Designing a minibinder against a DUF222 domain-containing protein

How can a small helical protein grip a surface that is part oily and part charged? This site, on a DUF222 domain-containing protein from an Acidobacteriaceae bacterium, mixes alanine-rich helical surface with acidic and basic side chains. Covering nonpolar atoms is generally favorable, but taking water away from a charge is costly unless a partner replaces it.

Target sequence, possibly one domain of the protein: MNEALREELLAMRAEDLRVRGELLESGELGRGYGPRMEAVHRCNALRLREIIAEHGWPDIDLVGAEGTLAAWFIAQHAIGEPQLQRQALRLVQEKVKQGKAPAAQAAYLLDRIAMYEGRPAFSHRRMSLNGTDEGR

Starting binder, 81 residues: MYETVKKILEEFNRTGDLKKIIKEQSKKAEEAKDENPDLYIDVKAFLAGLELLGDLTDDKEEIRKFIEPKLEIKKKEYLSN

In silico complex, binder last:
Amino acid sequence: MNEALREELLAMRAEDLRVRGELLESGELGRGYGPRMEAVHRCNALRLREIIAEHGWPDIDLVGAEGTLAAWFIAQHAIGEPQLQRQALRLVQEKVKQGKAPAAQAAYLLDRIAMYEGRPAFSHRRMSLNGTDEGR
Amino acid sequence: MYETVKKILEEFNRTGDLKKIIKEQSKKAEEAKDENPDLYIDVKAFLAGLELLGDLTDDKEEIRKFIEPKLEIKKKEYLSN
């Protein structure tokens, strides 16, 4: 197991939750998806891309169950990174078949991707970035 | 959406027939699409995830553990109106 990578993934999730907690406390989260939350999600997504490029998907064997959950959490929140979310979906499904990731994580990723891809605001689909984030 | 997820869980607990439930709920969503397009999108996205889960596992408890958290989230949203 790569302990340093596991701890890094847990810290990335903790930062997401910390910022979300601050925005909730200030009331800013009730006004929709803002730049502070987006910045955290993009930063975590960038780092997750680097981790995947170097190590592959952080599975249970590499980072343990909690590290795998954190990697999934980061991918789930990467709504501005649709190619990363699709990559994560494919990789998680492969790990599920090997018994190295939970099946539900694949289902959650597909649910998130399909919801955002299937949004019917046709007048806004090309231009719109004003959809409500799941953080509501 | 709360009511939809609640119905899915209740029917799954009763019958265990995930494919039938998905088919029925997809049809209901199509029939109501024009009246509530945002609900349609939410329902179809959830059903796609549920269908993938059913393809990856036969473990009914794992399937419930996918549905139950979604129900809790939507219950909170419903009660917060």

Every structure and outcome here is computed, and none has been confirmed by experiment. Each mutant carries swaps in the binder and is compared with the baseline, the best design so far.

1. What happens with E62S and F66R together in helix 4? Prediction: This mutant is expected to be a much weaker binder. In the baseline, E62 hydrogen-bonds to the backbone of target A103, while F66 lies against target A107 and Y108 and makes a backbone hydrogen bond to Y108. The mutant cannot be placed reliably. Shortening a polar side chain and charging a nonpolar contact could both contribute.

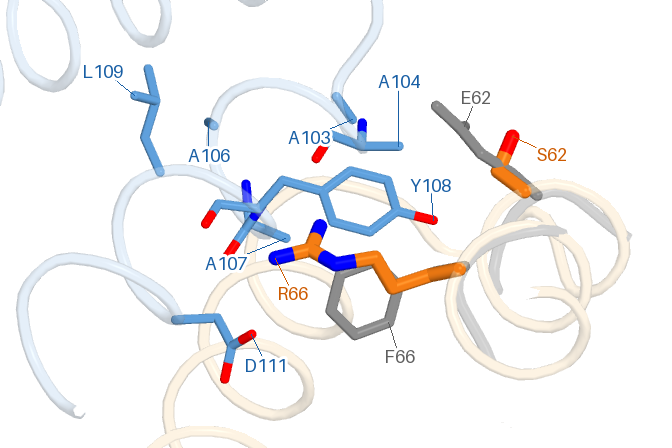
E62S and F66R on the baseline pose near target A103, A107 and Y108, with old side chains gray, new ones orange and target residues blue. These views use one predicted model apiece and draw its polar contacts as dashes; the text goes by what most predictions agree on, which may be fewer bonds.

2. What does E62A do alone? Prediction: A weaker binder is expected. Alanine has no side-chain group to hydrogen-bond with the backbone of target A103, and the binder's position becomes uncertain, suggesting that glutamate helps locate helix 4.

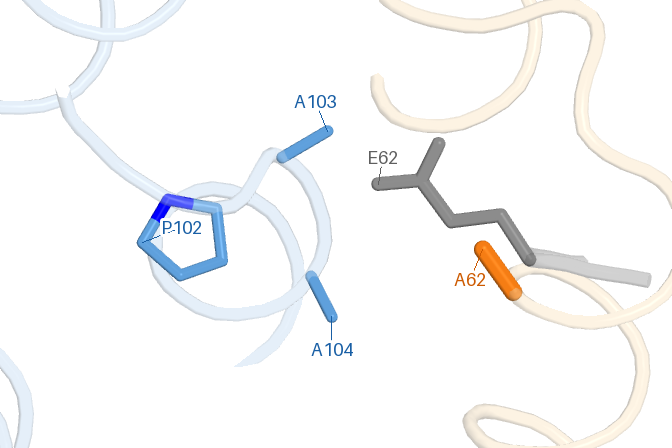
E62A with target P102, A103 and A104.

3. How does A45Y in helix 3 fare? Prediction: Binding is expected to be far weaker. The methyl group of A45 nestles against target A114 and M115. With tyrosine, no dependable binding arrangement emerges, probably because the ring needs more room.

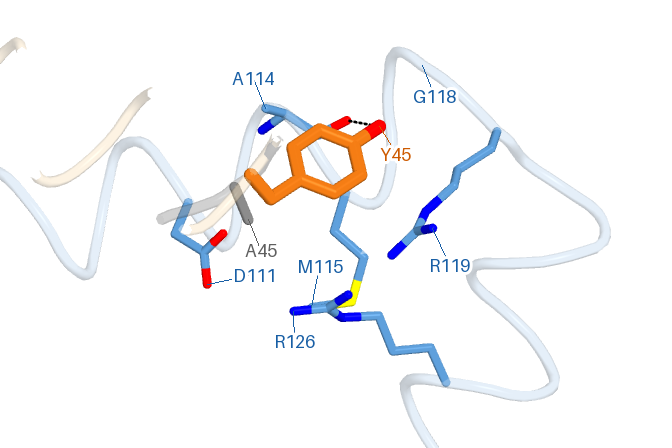
A45Y with target D111, A114 and M115.

4. What follows from pairing G49A and L53W in helix 3? Prediction: The pair is expected to give a much weaker binder. G49 only grazes target A107, L110 and D111, while L53 rests on target A103. The new contacts are uncertain. Both swaps add bulk, so crowding is plausible, but this mutant cannot separate their effects.

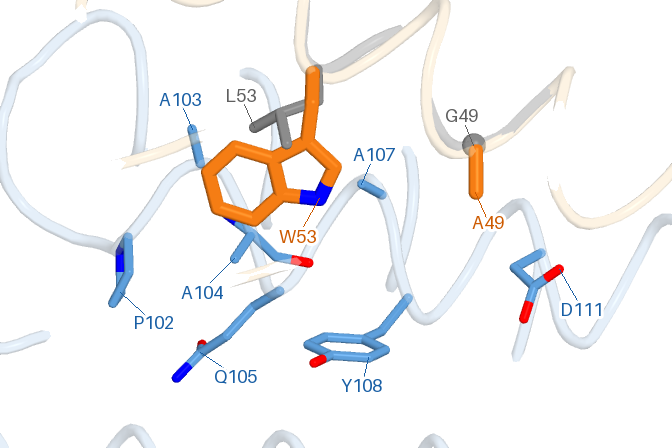
G49A and L53W on the baseline pose, near target A103, A107 and D111.

5. What about A45W? Prediction: Expect a far weaker binder. Alanine's fit against target A114 and M115 gives way to a poorly defined complex. Tryptophan, like tyrosine, appears too large for this close approach.

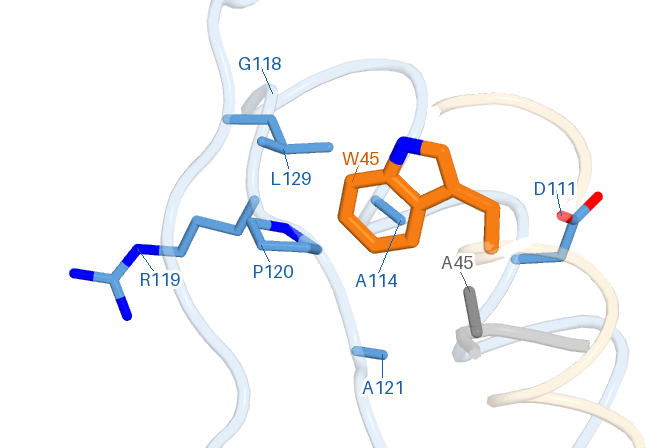
A45W with target D111, A114 and G118.

6. How does E62L compare with the baseline? Prediction: It is expected to bind much more weakly. Leucine is near glutamate in size but cannot make its hydrogen bond to the backbone of target A103, and no clear pose results. Polarity seems to matter here beyond filling space.

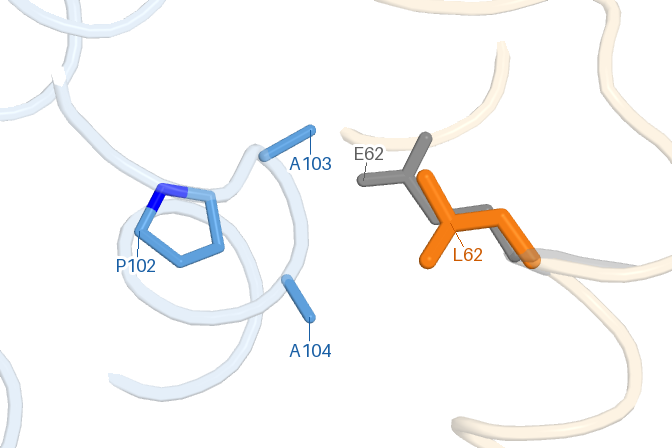
E62L on the baseline pose, beside target P102, A103 and A104.

7. What is the effect of L53F? Prediction: A much weaker binder is the expected result. Leucine meets target A103, whereas the phenylalanine mutant has no trustworthy placement. A rigid ring may fit poorly there, which could also apply to tryptophan in mutant 4.

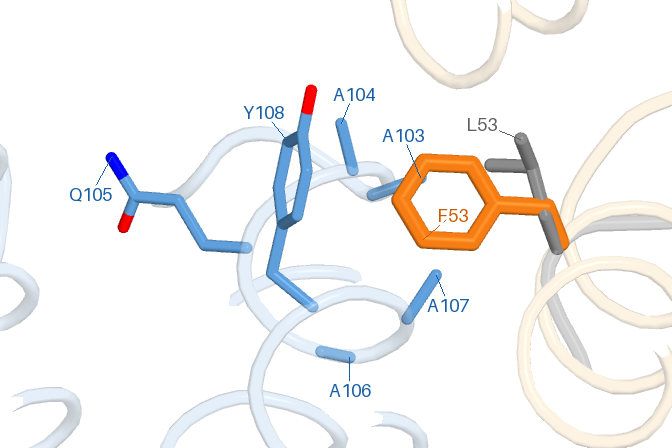
L53F on the baseline pose, near target A103, A104 and A107.

8. What does S26T in helix 2 do? Prediction: Expected binding is essentially unchanged, and the baseline keeps serine. Neither residue makes lasting contact with the target, so the added methyl group probably has little to act on.

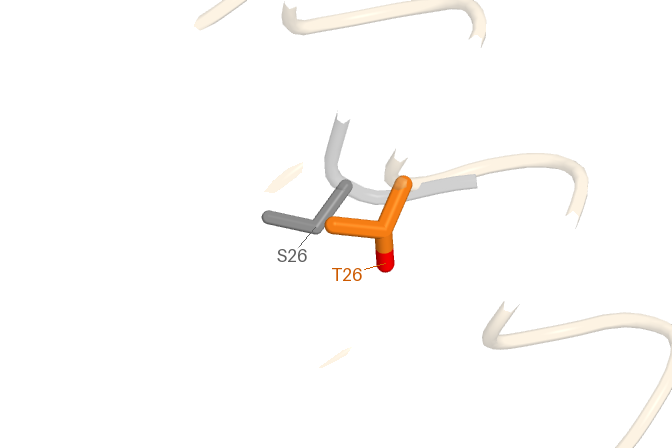
S26T, with no target residue near enough to draw.

9. What comes of A48D in helix 3? Prediction: This mutant is expected to be a much stronger binder, and it becomes the baseline. Both alanine and aspartate lie against target L110, so the local contact does not explain the gain. Elsewhere, binder D38 and D42 gain salt bridges to target R119, and D38 adds a backbone hydrogen bond to it, while binder F46 loses its backbone hydrogen bond to target D111. The benefit may be indirect, through better engagement of the arginine.

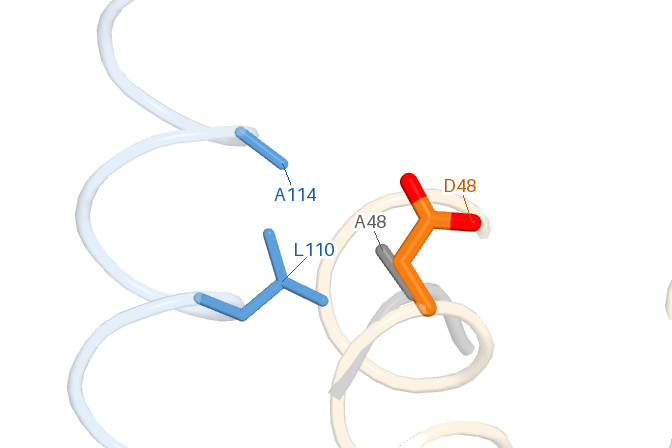
A48D with target L110 and A114.

10. How do D38E and G49A behave together in helix 3? Prediction: Stronger binding is expected, and both swaps carry forward. E38 keeps the backbone hydrogen bond to target R119 but not the salt bridge. A49 presses against target A107 and D111, which glycine hardly reaches. Binder A45 loses contact with D111, and binder E62 loses its bond to target A103. The methyl group may fill a gap or steady the helix, though neither swap can be credited alone.

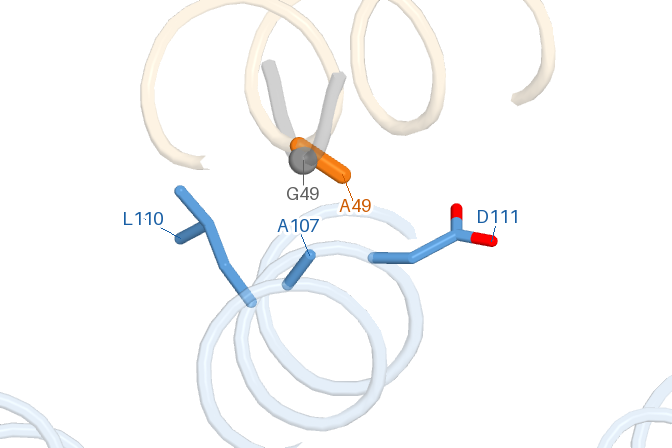
G49A with target A107, L110 and D111.

11. Where does L56Y in helix 3 lead? Prediction: It is expected to make a far weaker binder. L56 sits among target V96, K97 and A103, while the mutant's placement is unresolved. Tyrosine's longer, flatter shape may not suit this patch.

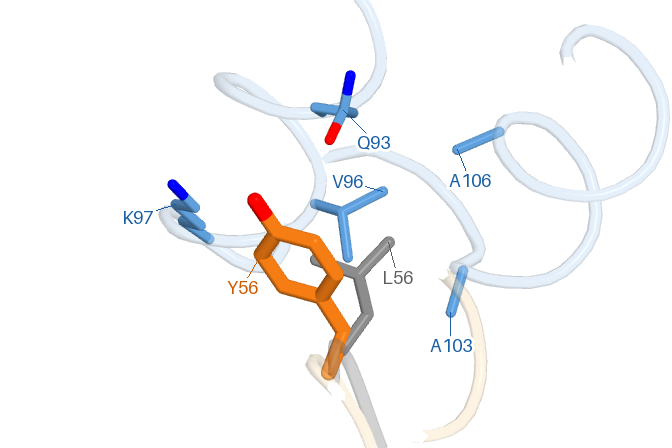
L56Y on the baseline pose, near target V96, K97 and A103.

12. What if D42Q in helix 3 accompanies F66M? Prediction: The expected binding is much weaker. D42's salt bridge to target R119 disappears, leaving Q42 just brushing target M115, and binder E38 loses its bond to R119 too. M66 retains phenylalanine's contacts with target A107 and Y108, adding A104 and a backbone hydrogen bond to Y108. Binder F46 and E62 regain their hydrogen bonds. Losing the hold on R119 plausibly outweighs these gains, but the swaps are not tested separately.

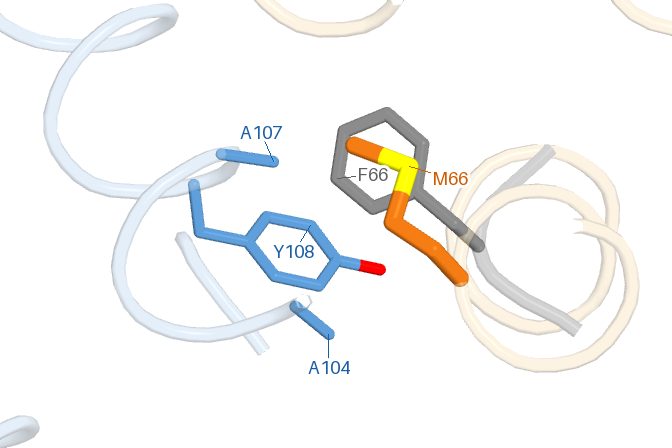
F66M with target A104, A107 and Y108.

13. What do L53Q and L56M do jointly? Prediction: They are expected to yield a much weaker binder. L53 covers target A103 and A107, and L56 covers V96, K97 and A103, but their replacements cannot be located with confidence. Glutamine's polarity, methionine's flexibility or both may disturb this packing.

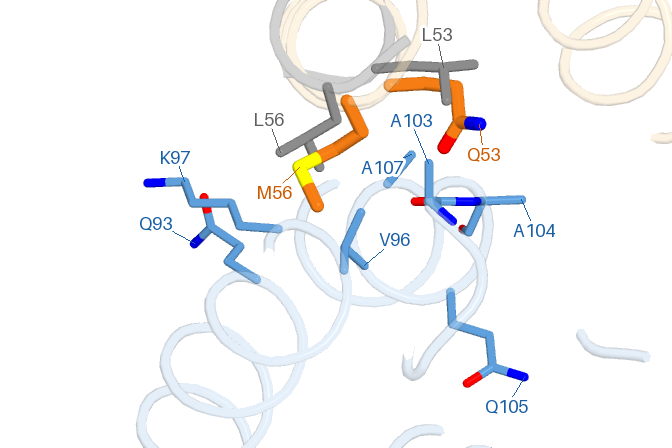
L53Q and L56M on the baseline pose, near target V96, K97, A103 and A107.

14. How does the binder respond to K70I in helix 4? Prediction: It is expected to bind far more weakly. Lysine's salt bridge to target D111 is lost and the binder shifts, with I70 meeting target F122. Binder I41 leaves target M115 and G118 for P120, binder A45 picks up P120 and A121, and binder E38 releases target R119. The charge pair probably helps align the interface.

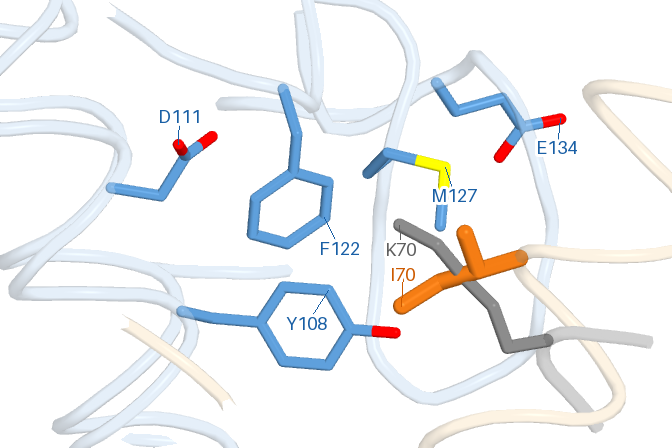
K70I with target Y108, D111 and F122.

15. What happens with F66L alone? Prediction: Much weaker binding is expected. The ring's contacts with target A107 and Y108 give way to an uncertain pose. Leucine is also nonpolar, so that property alone seems insufficient in this baseline.

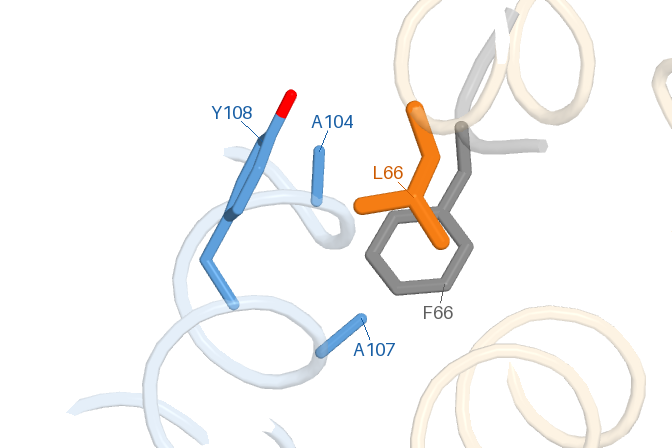
F66L with target A104, A107 and Y108.

16. And E62M combined with F66I? Prediction: This too is expected to be a far weaker binder. In the baseline, E62 only skims target A103 and A104, while F66 leans on A107 and Y108. No reliable complex emerges for the mutant, leaving each swap's share unknown.

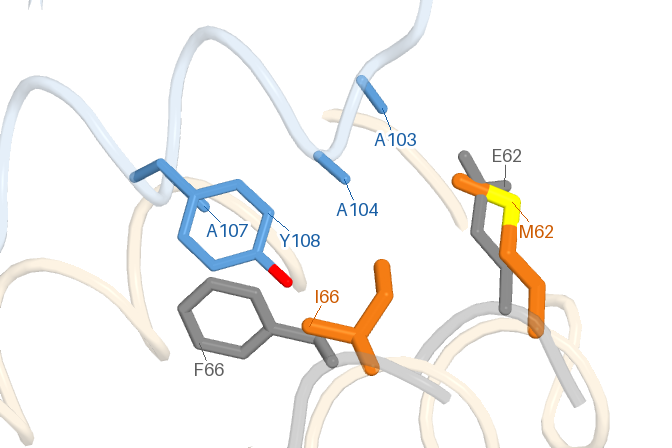
E62M and F66I on the baseline pose, near target A103, A104, A107 and Y108.

17. What does E77N in helix 4 bring? Prediction: The mutant is expected to bind much more weakly. Glutamate makes glancing contact with target N130, and asparagine does the same with target G135. A negative charge is removed, but these faint contacts do not explain so large an effect.

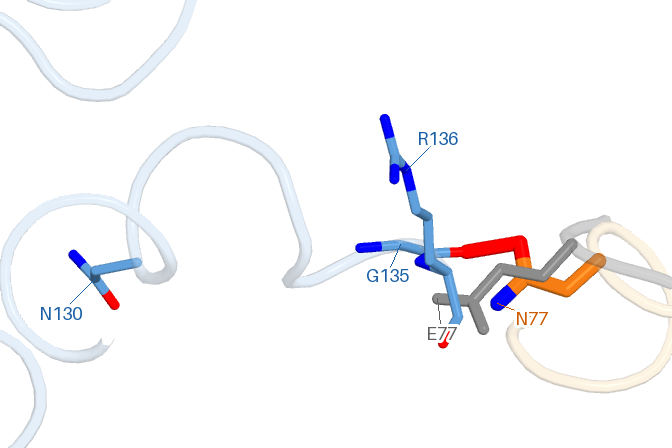
E77N with target N130, G135 and R136.

18. How does P69D in helix 4 fare? Prediction: A stronger binder is expected, and the swap joins the baseline. Proline scarcely reaches target Y108, whereas aspartate hydrogen-bonds to it. Binder F46 recovers its backbone hydrogen bond to target D111, and binder E62 bonds to the backbone of target A104. Both the new polar contact and the removal of a helix-straining proline may help.

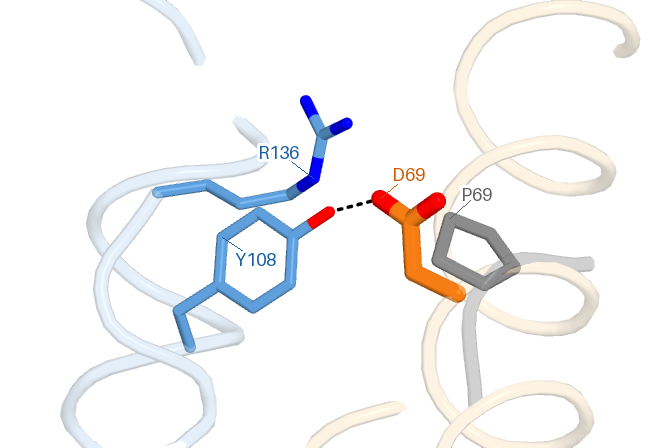
P69D with target Y108 and R136.

19. What is the effect of F66V? Prediction: Binding is expected to be about equal, and the baseline keeps phenylalanine. Valine holds the contact with target Y108 and trades A107 for A104. A ring therefore seems dispensable here. The contrast with F66L could reflect side-chain shape or the arrival of binder D69.

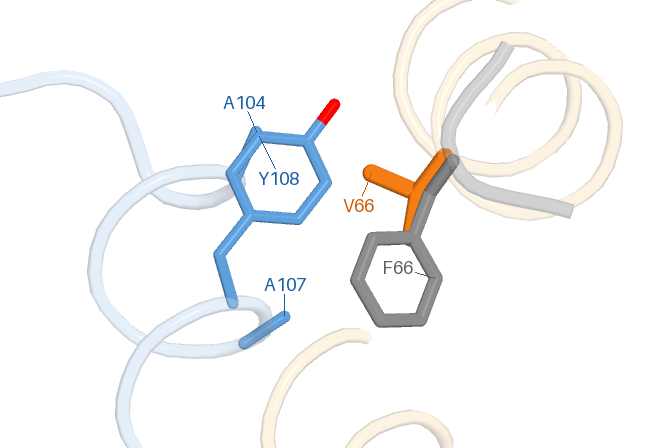
F66V with target A104, A107 and Y108.

The best design overall is mutant 18, carrying D38E, A48D, G49A and P69D. Its interface is confidently modelled, and it is expected to be a much stronger binder than the starting design.

Final sequence: MYETVKKILEEFNRTGDLKKIIKEQSKKAEEAKDENPELYIDVKAFLDALELLGDLTDDKEEIRKFIEDKLEIKKKEYLSN

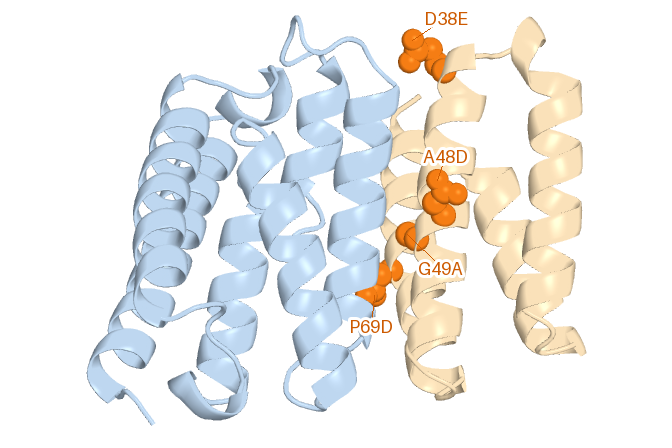
The final complex, with the target pale blue, the binder pale orange and side chains that differ from the start as orange spheres.

What does this target want from a binder? The predictions favor a closely fitted nonpolar face on helix 3. Small A45 meets target A114 and M115, and A49 meets A107 and D111. Binder I41 covers target M115, G118 and R119, and binder L52 covers Q93, A106 and L110, while the leucines at 53 and 56 flank target A103.

Around that face, they favor matched polar partners: acidic E38 and D42, both salt-bridged to target R119 in the final model, positive K70 for target D111, D69 for target Y108, and E62 for the backbone of target A103 and A104. Binder D48 and E77 are also preferred, for reasons their own contacts leave unclear. Position 66 suits phenylalanine against target Y108, with valine comparable in the final design.

The predictions argue against aromatic rings at binder positions 45, 53 and 56, nonpolar replacements at 62 and 70, and leucine at 66. On the less direct evidence of paired swaps, they also discourage glutamine at 42 or 53.